Interviewer: The target is a bacterial SMI1/KNR4 family protein.

Target sequence: MANAFDKYLSSLELNDPASIDEIENAEKTLEVTLPSSYKEFLRTSNGAEGDIGENFYLMLWKVDELAELNEAYGVDEFAEGLLLIGSDGGDIAFGFDKRTAMMNIIAVPFIGMSLEEVKRAGGDFVDFLKNLYEGAEF

Starting binder: NLDRRERLLLYAEIIKLNRYYHALKEYLEENGDDDEDGEEAEELLYDIREAAQDLIEDFFEDNNGGRRFRFFRRRRRRRQ

Computed backbone of the complex, before any changes:
Amino acid sequence: MANAFDKYLSSLELNDPASIDEIENAEKTLEVTLPSSYKEFLRTSNGAEGDIGENFYLMLWKVDELAELNEAYGVDEFAEGLLLIGSDGGDIAFGFDKRTAMMNIIAVPFIGMSLEEVKRAGGDFVDFLKNLYEGAEF
Amino acid sequence: NLDRRERLLLYAEIIKLNRYYHALKEYLEENGDDDEDGEEAEELLYDIREAAQDLIEDFFEDNNGGRRFRFFRRRRRRRQ
């Protein structure tokens, strides 16, 4: 069965799948329930990296790196309530907004990170990939 | 272990750079009303971001077998 996100990731380098145990361990460490569409992606590829559409580069981190990277960037100090999952390979981080029940995807700068700088990037993970693939502005 | 200790030192440096960025930006919003000074301040803020990204790229290159942040400039210049 084809996944909803396969075409958006066609030019990315993929990784081996994350196991159920790896995902559950990450949820325990992060104290969060990750959205279902993102977990579906992780079960097919534990992170990914490459060009998405014609306008963006996308890096999605491995699920067991999330806690360390969110600590490294000081997310709780500068933008409490966000959970970063990747980047555009440059200045912009992407992640979930844990402050909302929907856990929508947001974009925020890595440096100068603040809740004031947050932009909405998608309603869920598939929508986020579609937006990048189609070159939508945030 | 030593690898963990090195990661904690990197995290501390990144957090310090981000604190400097926020402090500088806040100071300039309160005090910087000169056009020339404003342009120099924006360049300094940009340089702080570059330094932080370089540190992160080096860390991931060393610890993930070459997997790293690409220092890619696509969106950095859209506001200038």
């Amino acid at each position: 069965m084809a996944n909803a996100f396969d075409k958006y990731l066609s030019s990315l380098e993929l990784n081996d799948p994350a196991s159920i145990d790896e995902i559950e361990n990450a949820e325990k460490t992060l104290e969060v329930t990750l959205p279902s569409s993102y977990k579906e992606f992780l079960r097919t590829s534990n992170g990914a990296e490459g060009d998405i559409g014609e306008n963006f580069y996308l890096m999605l981190w491995k699920v067991d790196e999330l806690a360390e990277l969110n600590e490294a960037y000081g997310v709780d100090e500068f933008a409490e309530g966000l959970l970063l999952i990747g980047s555009d390979g440059g200045d912009i981080a992407f992640g979930f907004d844990k402050r909302t029940a929907m856990m929508n995807i947001i974009a925020v700068p890595f440096i100068g990170m603040s809740l004031e700088e947050v932009k909405r990037a998608g309603g869920d993970f598939v929508d986020f990939l579609k937006n990048l693939y189609e070159g939508a502005e945030f | 272990n030593l690898d963990r200790r090195e990661r904690l030192l990197l995290y501390a440096e990144i957090i310090k750079l981000n604190r400097y960025y926020h402090a500088l930006k806040e100071y300039l919003e309160e005090n910087g009303d000169d056009d020339e000074d404003g342009e120099e301040a924006e360049e300094l803020l940009y340089d702080i971001r570059e330094a932080a990204q370089d540190l992160i790229e080096d860390f991931f290159e060393d610890n993930n077998g070459g997997r790293r942040f690409r220092f890619f400039r696509r969106r950095r210049r859209r506001r200038q």

Designer: Every structure and binding outcome here is a computed prediction, not a measurement.

Interviewer: What does the first step, binder arginine 74 to asparagine, do?

Designer: Predicted affinity is about the same. Neither side chain keeps hold of the target from this loop position, so the starting design remains the running best.

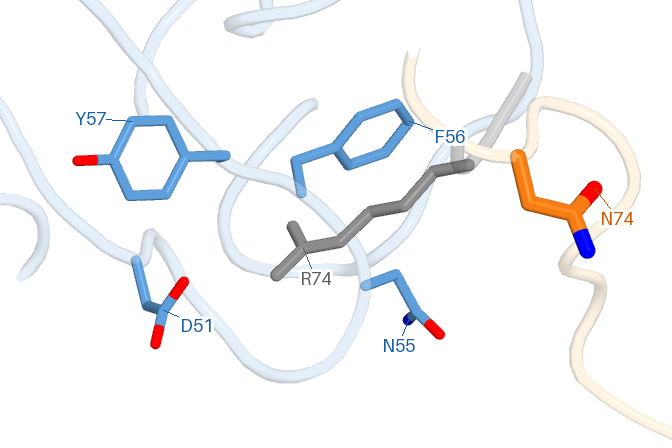
Arginine 74 to asparagine near target Asp51, Phe56 and Tyr57, with the old side chain gray, the new one orange and target residues blue. Dashes in these pictures mark polar contacts in a single prediction; the text counts only contacts that most of the models share.

Interviewer: And glycine 65 to histidine?

Designer: It ranks about level and is set aside. This loop glycine makes no lasting contact, and the variant's placement is too uncertain to say what histidine does.

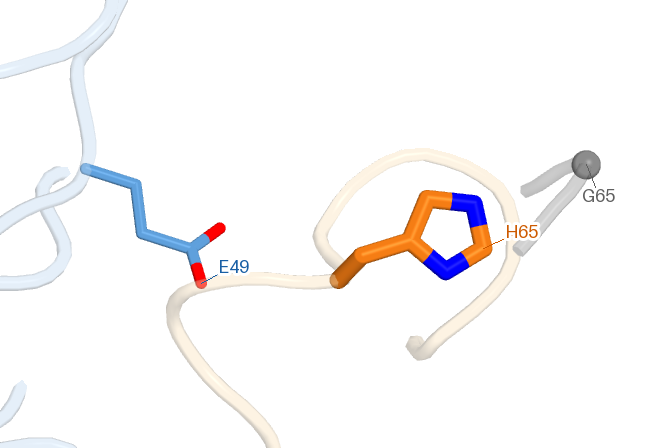
Glycine 65 to histidine near target Glu49, with the variant overlaid on the earlier pose.

Interviewer: What about tyrosine 11 to phenylalanine together with phenylalanine 60 to tyrosine?

Designer: There is no predicted gain or loss, so neither is kept. In the binder's first helix, Tyr11 hydrogen-bonds to target Glu68 and rests against it and Ala72. Phenylalanine, lacking the hydroxyl, lies against target Leu69, Ala72 and Tyr73 as the binder shifts. Position 60, in the second helix, stays unengaged with either ring.

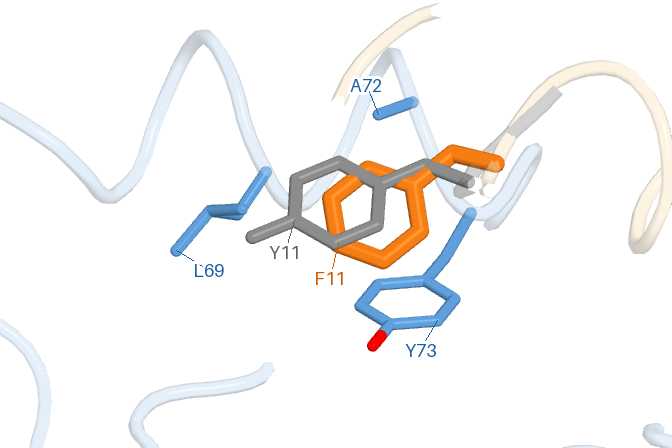
Tyrosine 11 to phenylalanine beside target Leu69, Ala72 and Tyr73.

Interviewer: How does arginine 67 to histidine fare?

Designer: The ranking holds steady, and the running best stands. The binder shifts, and this loop residue merely trades a graze of target Glu49 for one of Tyr57.

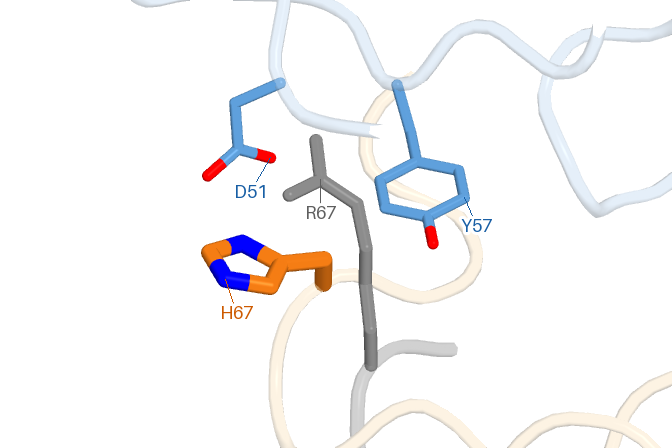
Arginine 67 to histidine near target Asp51 and Tyr57.

Interviewer: Suppose leucine 55 to isoleucine comes with arginine 68 to lysine?

Designer: Predicted affinity hardly moves, so both are dropped. Position 55, in the second helix, has no stable contact either way. The pose shifts and lysine loses the loop arginine's faint touch on target Glu49 and Met59, apparently at little cost.

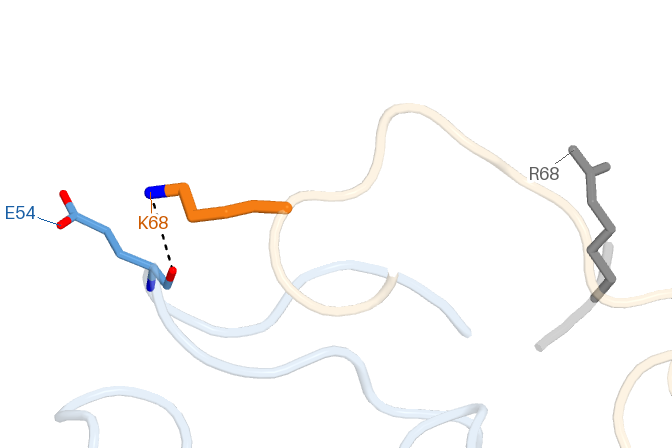
Arginine 68 to lysine near target Glu54.

Interviewer: And leucine 8 to valine with arginine 75 to lysine?

Designer: The pair ranks much the same and is left behind. Neither the first-helix position nor the loop position engages the target, before or after.

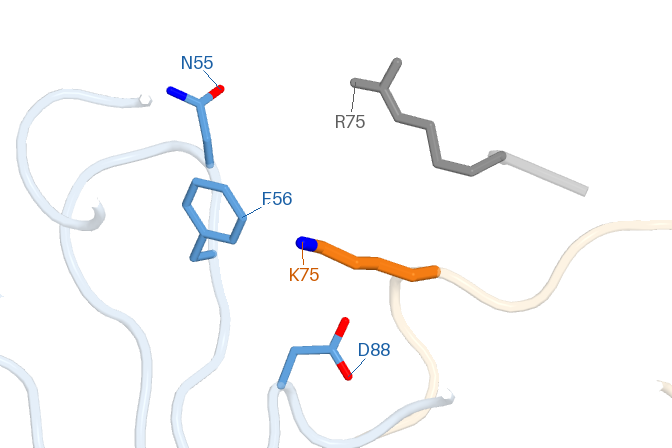
Arginine 75 to lysine near target Asn55, Phe56 and Asp88.

Interviewer: Does arginine 76 to lysine matter?

Designer: The prediction is essentially unchanged, as is the running best. One positive loop side chain replaces another, and neither finds a steady partner.

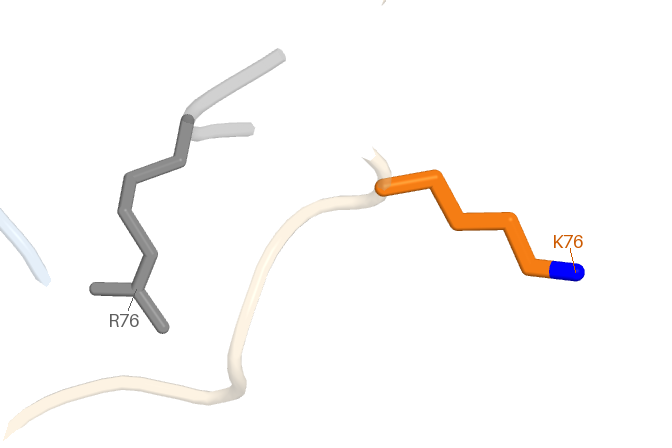
Arginine 76 to lysine, with no target residue close enough to draw.

Interviewer: What about arginine 49 to lysine?

Designer: It ranks alongside the running best without replacing it. From the second helix, both residues lean on target Ile111. Each has a long hydrocarbon stem, which may be all this nonpolar neighbor needs.

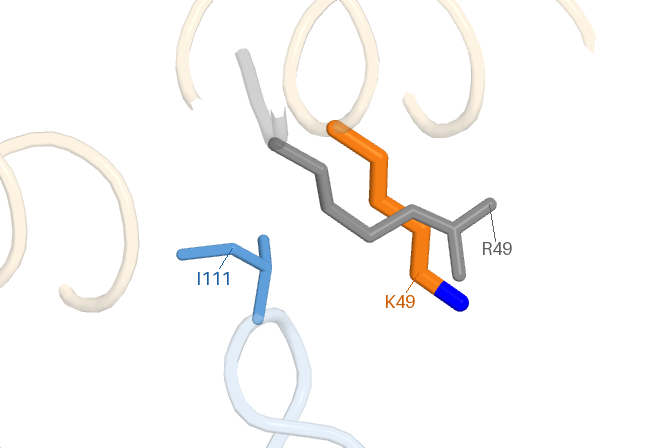
Arginine 49 to lysine beside target Ile111.

Interviewer: What happens with phenylalanine 59 to isoleucine plus phenylalanine 60 to tyrosine?

Designer: That is a predicted gain, and the pair enters the running best. Neither second-helix phenylalanine has a steady contact. Now Ile59 brushes target Tyr73, while Tyr60 settles against target Met59 and Gly89 and hydrogen-bonds to Ser87. Binder Asn64 also gains a hydrogen bond to target Glu49.

Tyrosine suits a spot offering both nonpolar surface and a polar partner. But it made no such contacts alongside Phe11 earlier, and neither substitution appears alone, so the credit belongs to the pair.

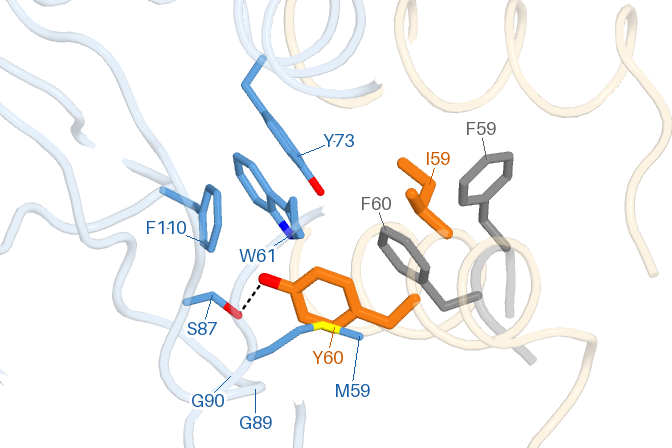
Phenylalanine 59 to isoleucine and phenylalanine 60 to tyrosine, with target Met59, Tyr73, Ser87 and Gly89.

Interviewer: Where does arginine 73 to lysine leave things?

Designer: About level in predicted affinity, so it is not adopted. Neither loop residue holds the target. Binder Arg75 picks up a salt bridge with target Asp91, to no evident benefit.

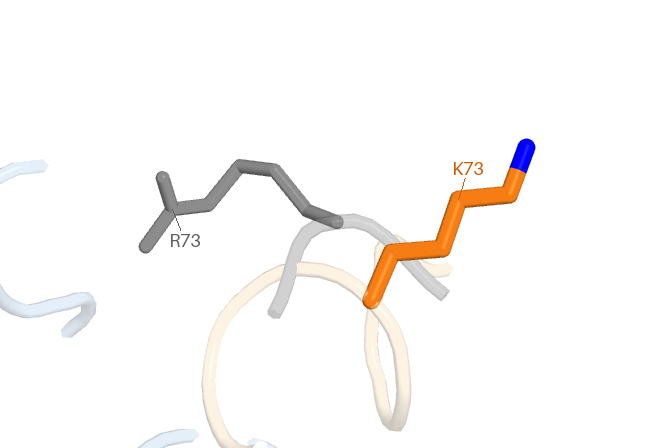
Arginine 73 to lysine, with no target residue near enough to show.

Interviewer: And tyrosine 21 to histidine?

Designer: Predicted affinity is lower, so Tyr21 stays. Both rings reach from the first helix to target Ile111 and Gly112, but the pose shifts. Binder His22 loses contact with target Gly112, and binder Asn64 loses its bond to target Glu49. A smaller, more polar ring probably covers this nonpolar patch less well.

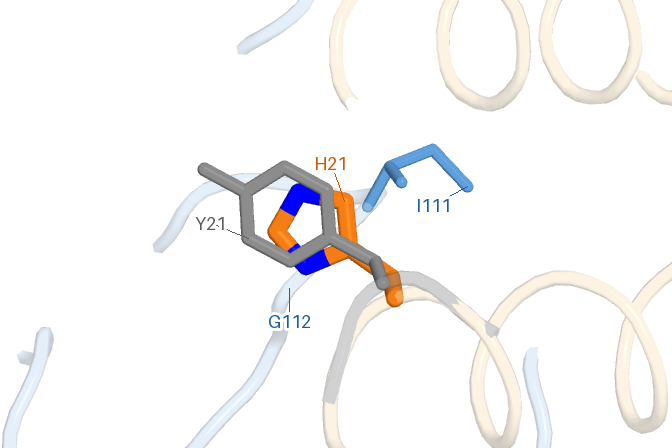
Tyrosine 21 to histidine beside target Ile111 and Gly112.

Interviewer: What comes of arginine 70 to serine?

Designer: The ranking barely changes, and the running best keeps Arg70. That loop arginine forms a salt bridge with target Asp51, whereas serine only skims target Gly89. Binder Phe72 gains contact with target Gly90, and the bond from binder Asn64 to target Glu49 disappears. Either these changes offset each other or the lost links contribute little.

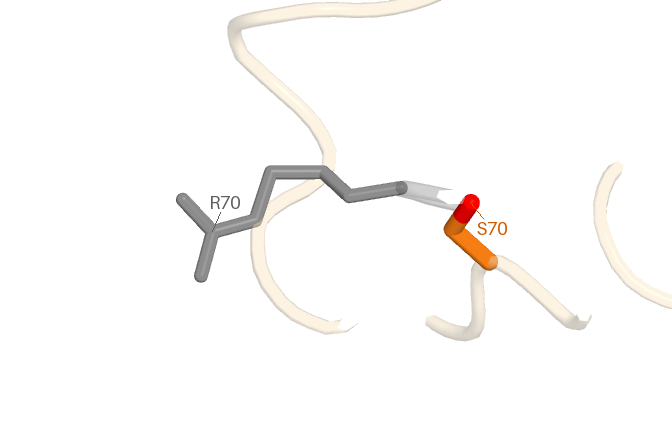
Arginine 70 to serine, with no target residue within drawing range.

Interviewer: How about asparagine 63 to arginine?

Designer: It ranks better and becomes the running best. Asparagine, at the end of the second helix, has no lasting partner. Arginine lies against target Trp61 and forms a salt bridge with Glu65. Its reach and positive charge plausibly suit an aromatic ring with an acid nearby.

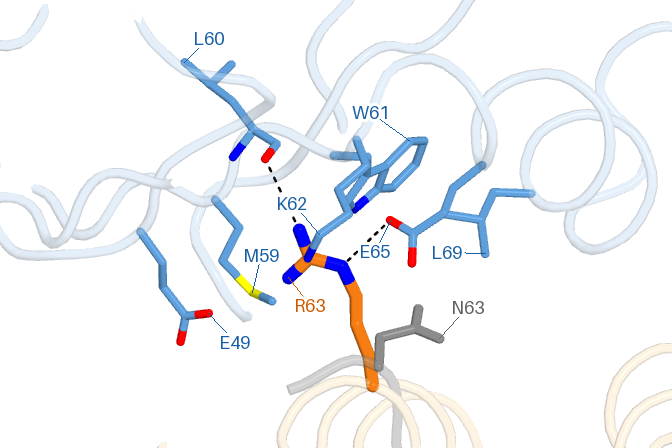
Asparagine 63 to arginine, with target Trp61 and Glu65 among the surrounding residues.

Interviewer: What does tyrosine 21 to asparagine do?

Designer: It brings a large predicted loss and is discarded. Tyrosine covers target Ile111 and Gly112, while the variant cannot be placed reliably, so its contacts are unknown. Together with histidine, this suggests the position needs a large aromatic surface.

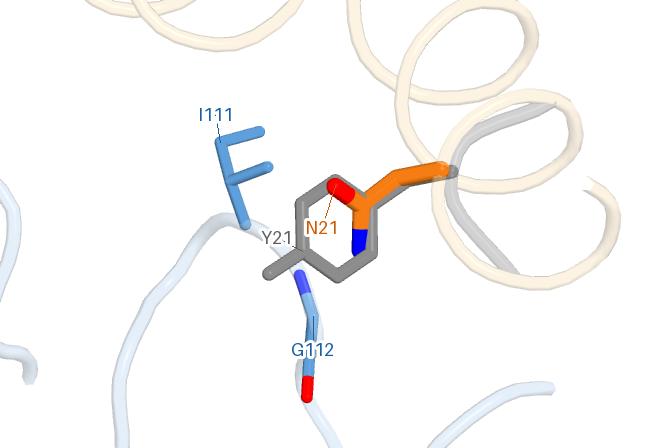
Tyrosine 21 to asparagine near target Ile111 and Gly112.

Interviewer: And asparagine 18 to glutamate with arginine 74 to serine?

Designer: Predicted affinity is far lower, and neither carries forward. In the first helix, Asn18 sits against target Phe78 and hydrogen-bonds to the backbone of Phe110 and Gly112. Glutamate only rests on target Ile111, in a different pose. It cannot donate hydrogen bonds as an amide does, and brings charge to a largely nonpolar spot.

However, binder Arg74 by now has a salt bridge to target Asp91, which serine loses. I suspect position 18, but this step cannot separate the two.

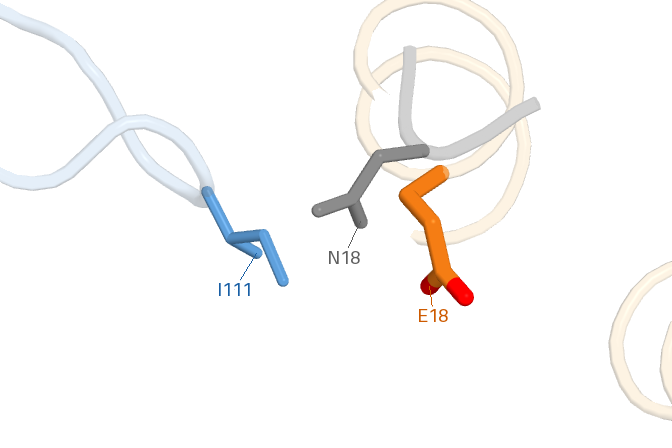
Asparagine 18 to glutamate beside target Ile111.

Interviewer: What about tyrosine 11 to phenylalanine on its own?

Designer: It gives a large predicted gain and joins the running best. The ring gives up its hydrogen bond and packing with target Glu68, keeps Ala72 and adds Tyr73. Binder Tyr60 gains contact with target Gly90, while binder Ile14 and Ile15 lose target Tyr73 and Ala72, respectively.

Shedding the hydroxyl may let the ring sit better on nonpolar surface. Yet Phe11 with Tyr60 was neutral before Ile59 and Arg63 arrived, so the benefit seems to depend on context. The contacts alone do not explain its size.

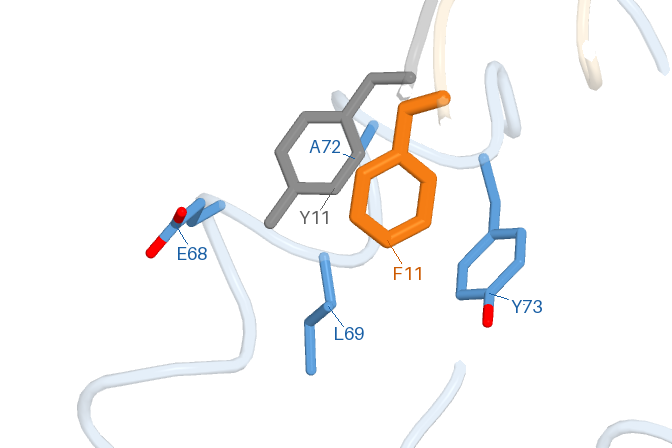
Tyrosine 11 to phenylalanine with target Glu68, Leu69, Ala72 and Tyr73.

Interviewer: Which design is best overall?

Designer: This one, carrying Phe11, Ile59, Tyr60 and Arg63. It ranks far better than the start, and its interface is predicted with confidence.

Final binder: NLDRRERLLLFAEIIKLNRYYHALKEYLEENGDDDEDGEEAEELLYDIREAAQDLIEDIYEDRNGGRRFRFFRRRRRRRQ

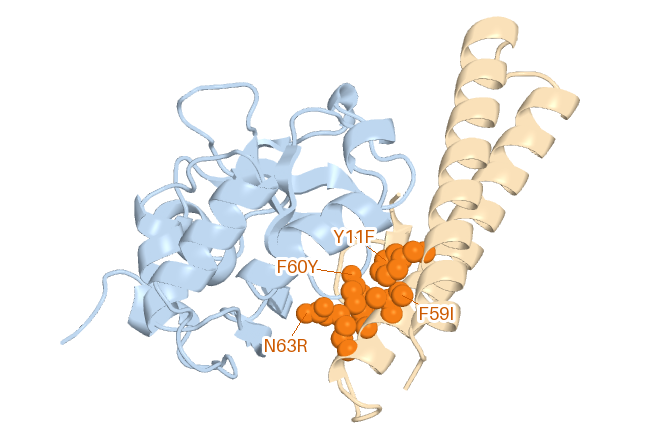
The final complex, with the target pale blue, the binder pale orange and side chains that differ from the start as orange spheres.

Interviewer: So what does this target want from a binder?

Designer: The predictions favor a first helix with a large aromatic at 21 over target Ile111 and Gly112, and probably an amide at 18 for the neighboring backbone. They favor phenylalanine at 11 against target Ala72 and Tyr73, once the second helix is engaged. There they favor Tyr60, paired with Ile59, reaching target Met59 and Ser87, and arginine at 63 for target Glu65. Position 49 accepts arginine or lysine.

Binder Arg7 and Arg19 form salt bridges with target Glu68 and Glu77, and binder His22 bonds to the backbone of target Met113, though no step tests them. Also untested is binder Glu29, close to the like-charged target Glu116.

The predictions argue against smaller polar residues at 21 and, less certainly, an acid at 18. Substitutions in the binder's arginine-rich tail offer no predicted gain.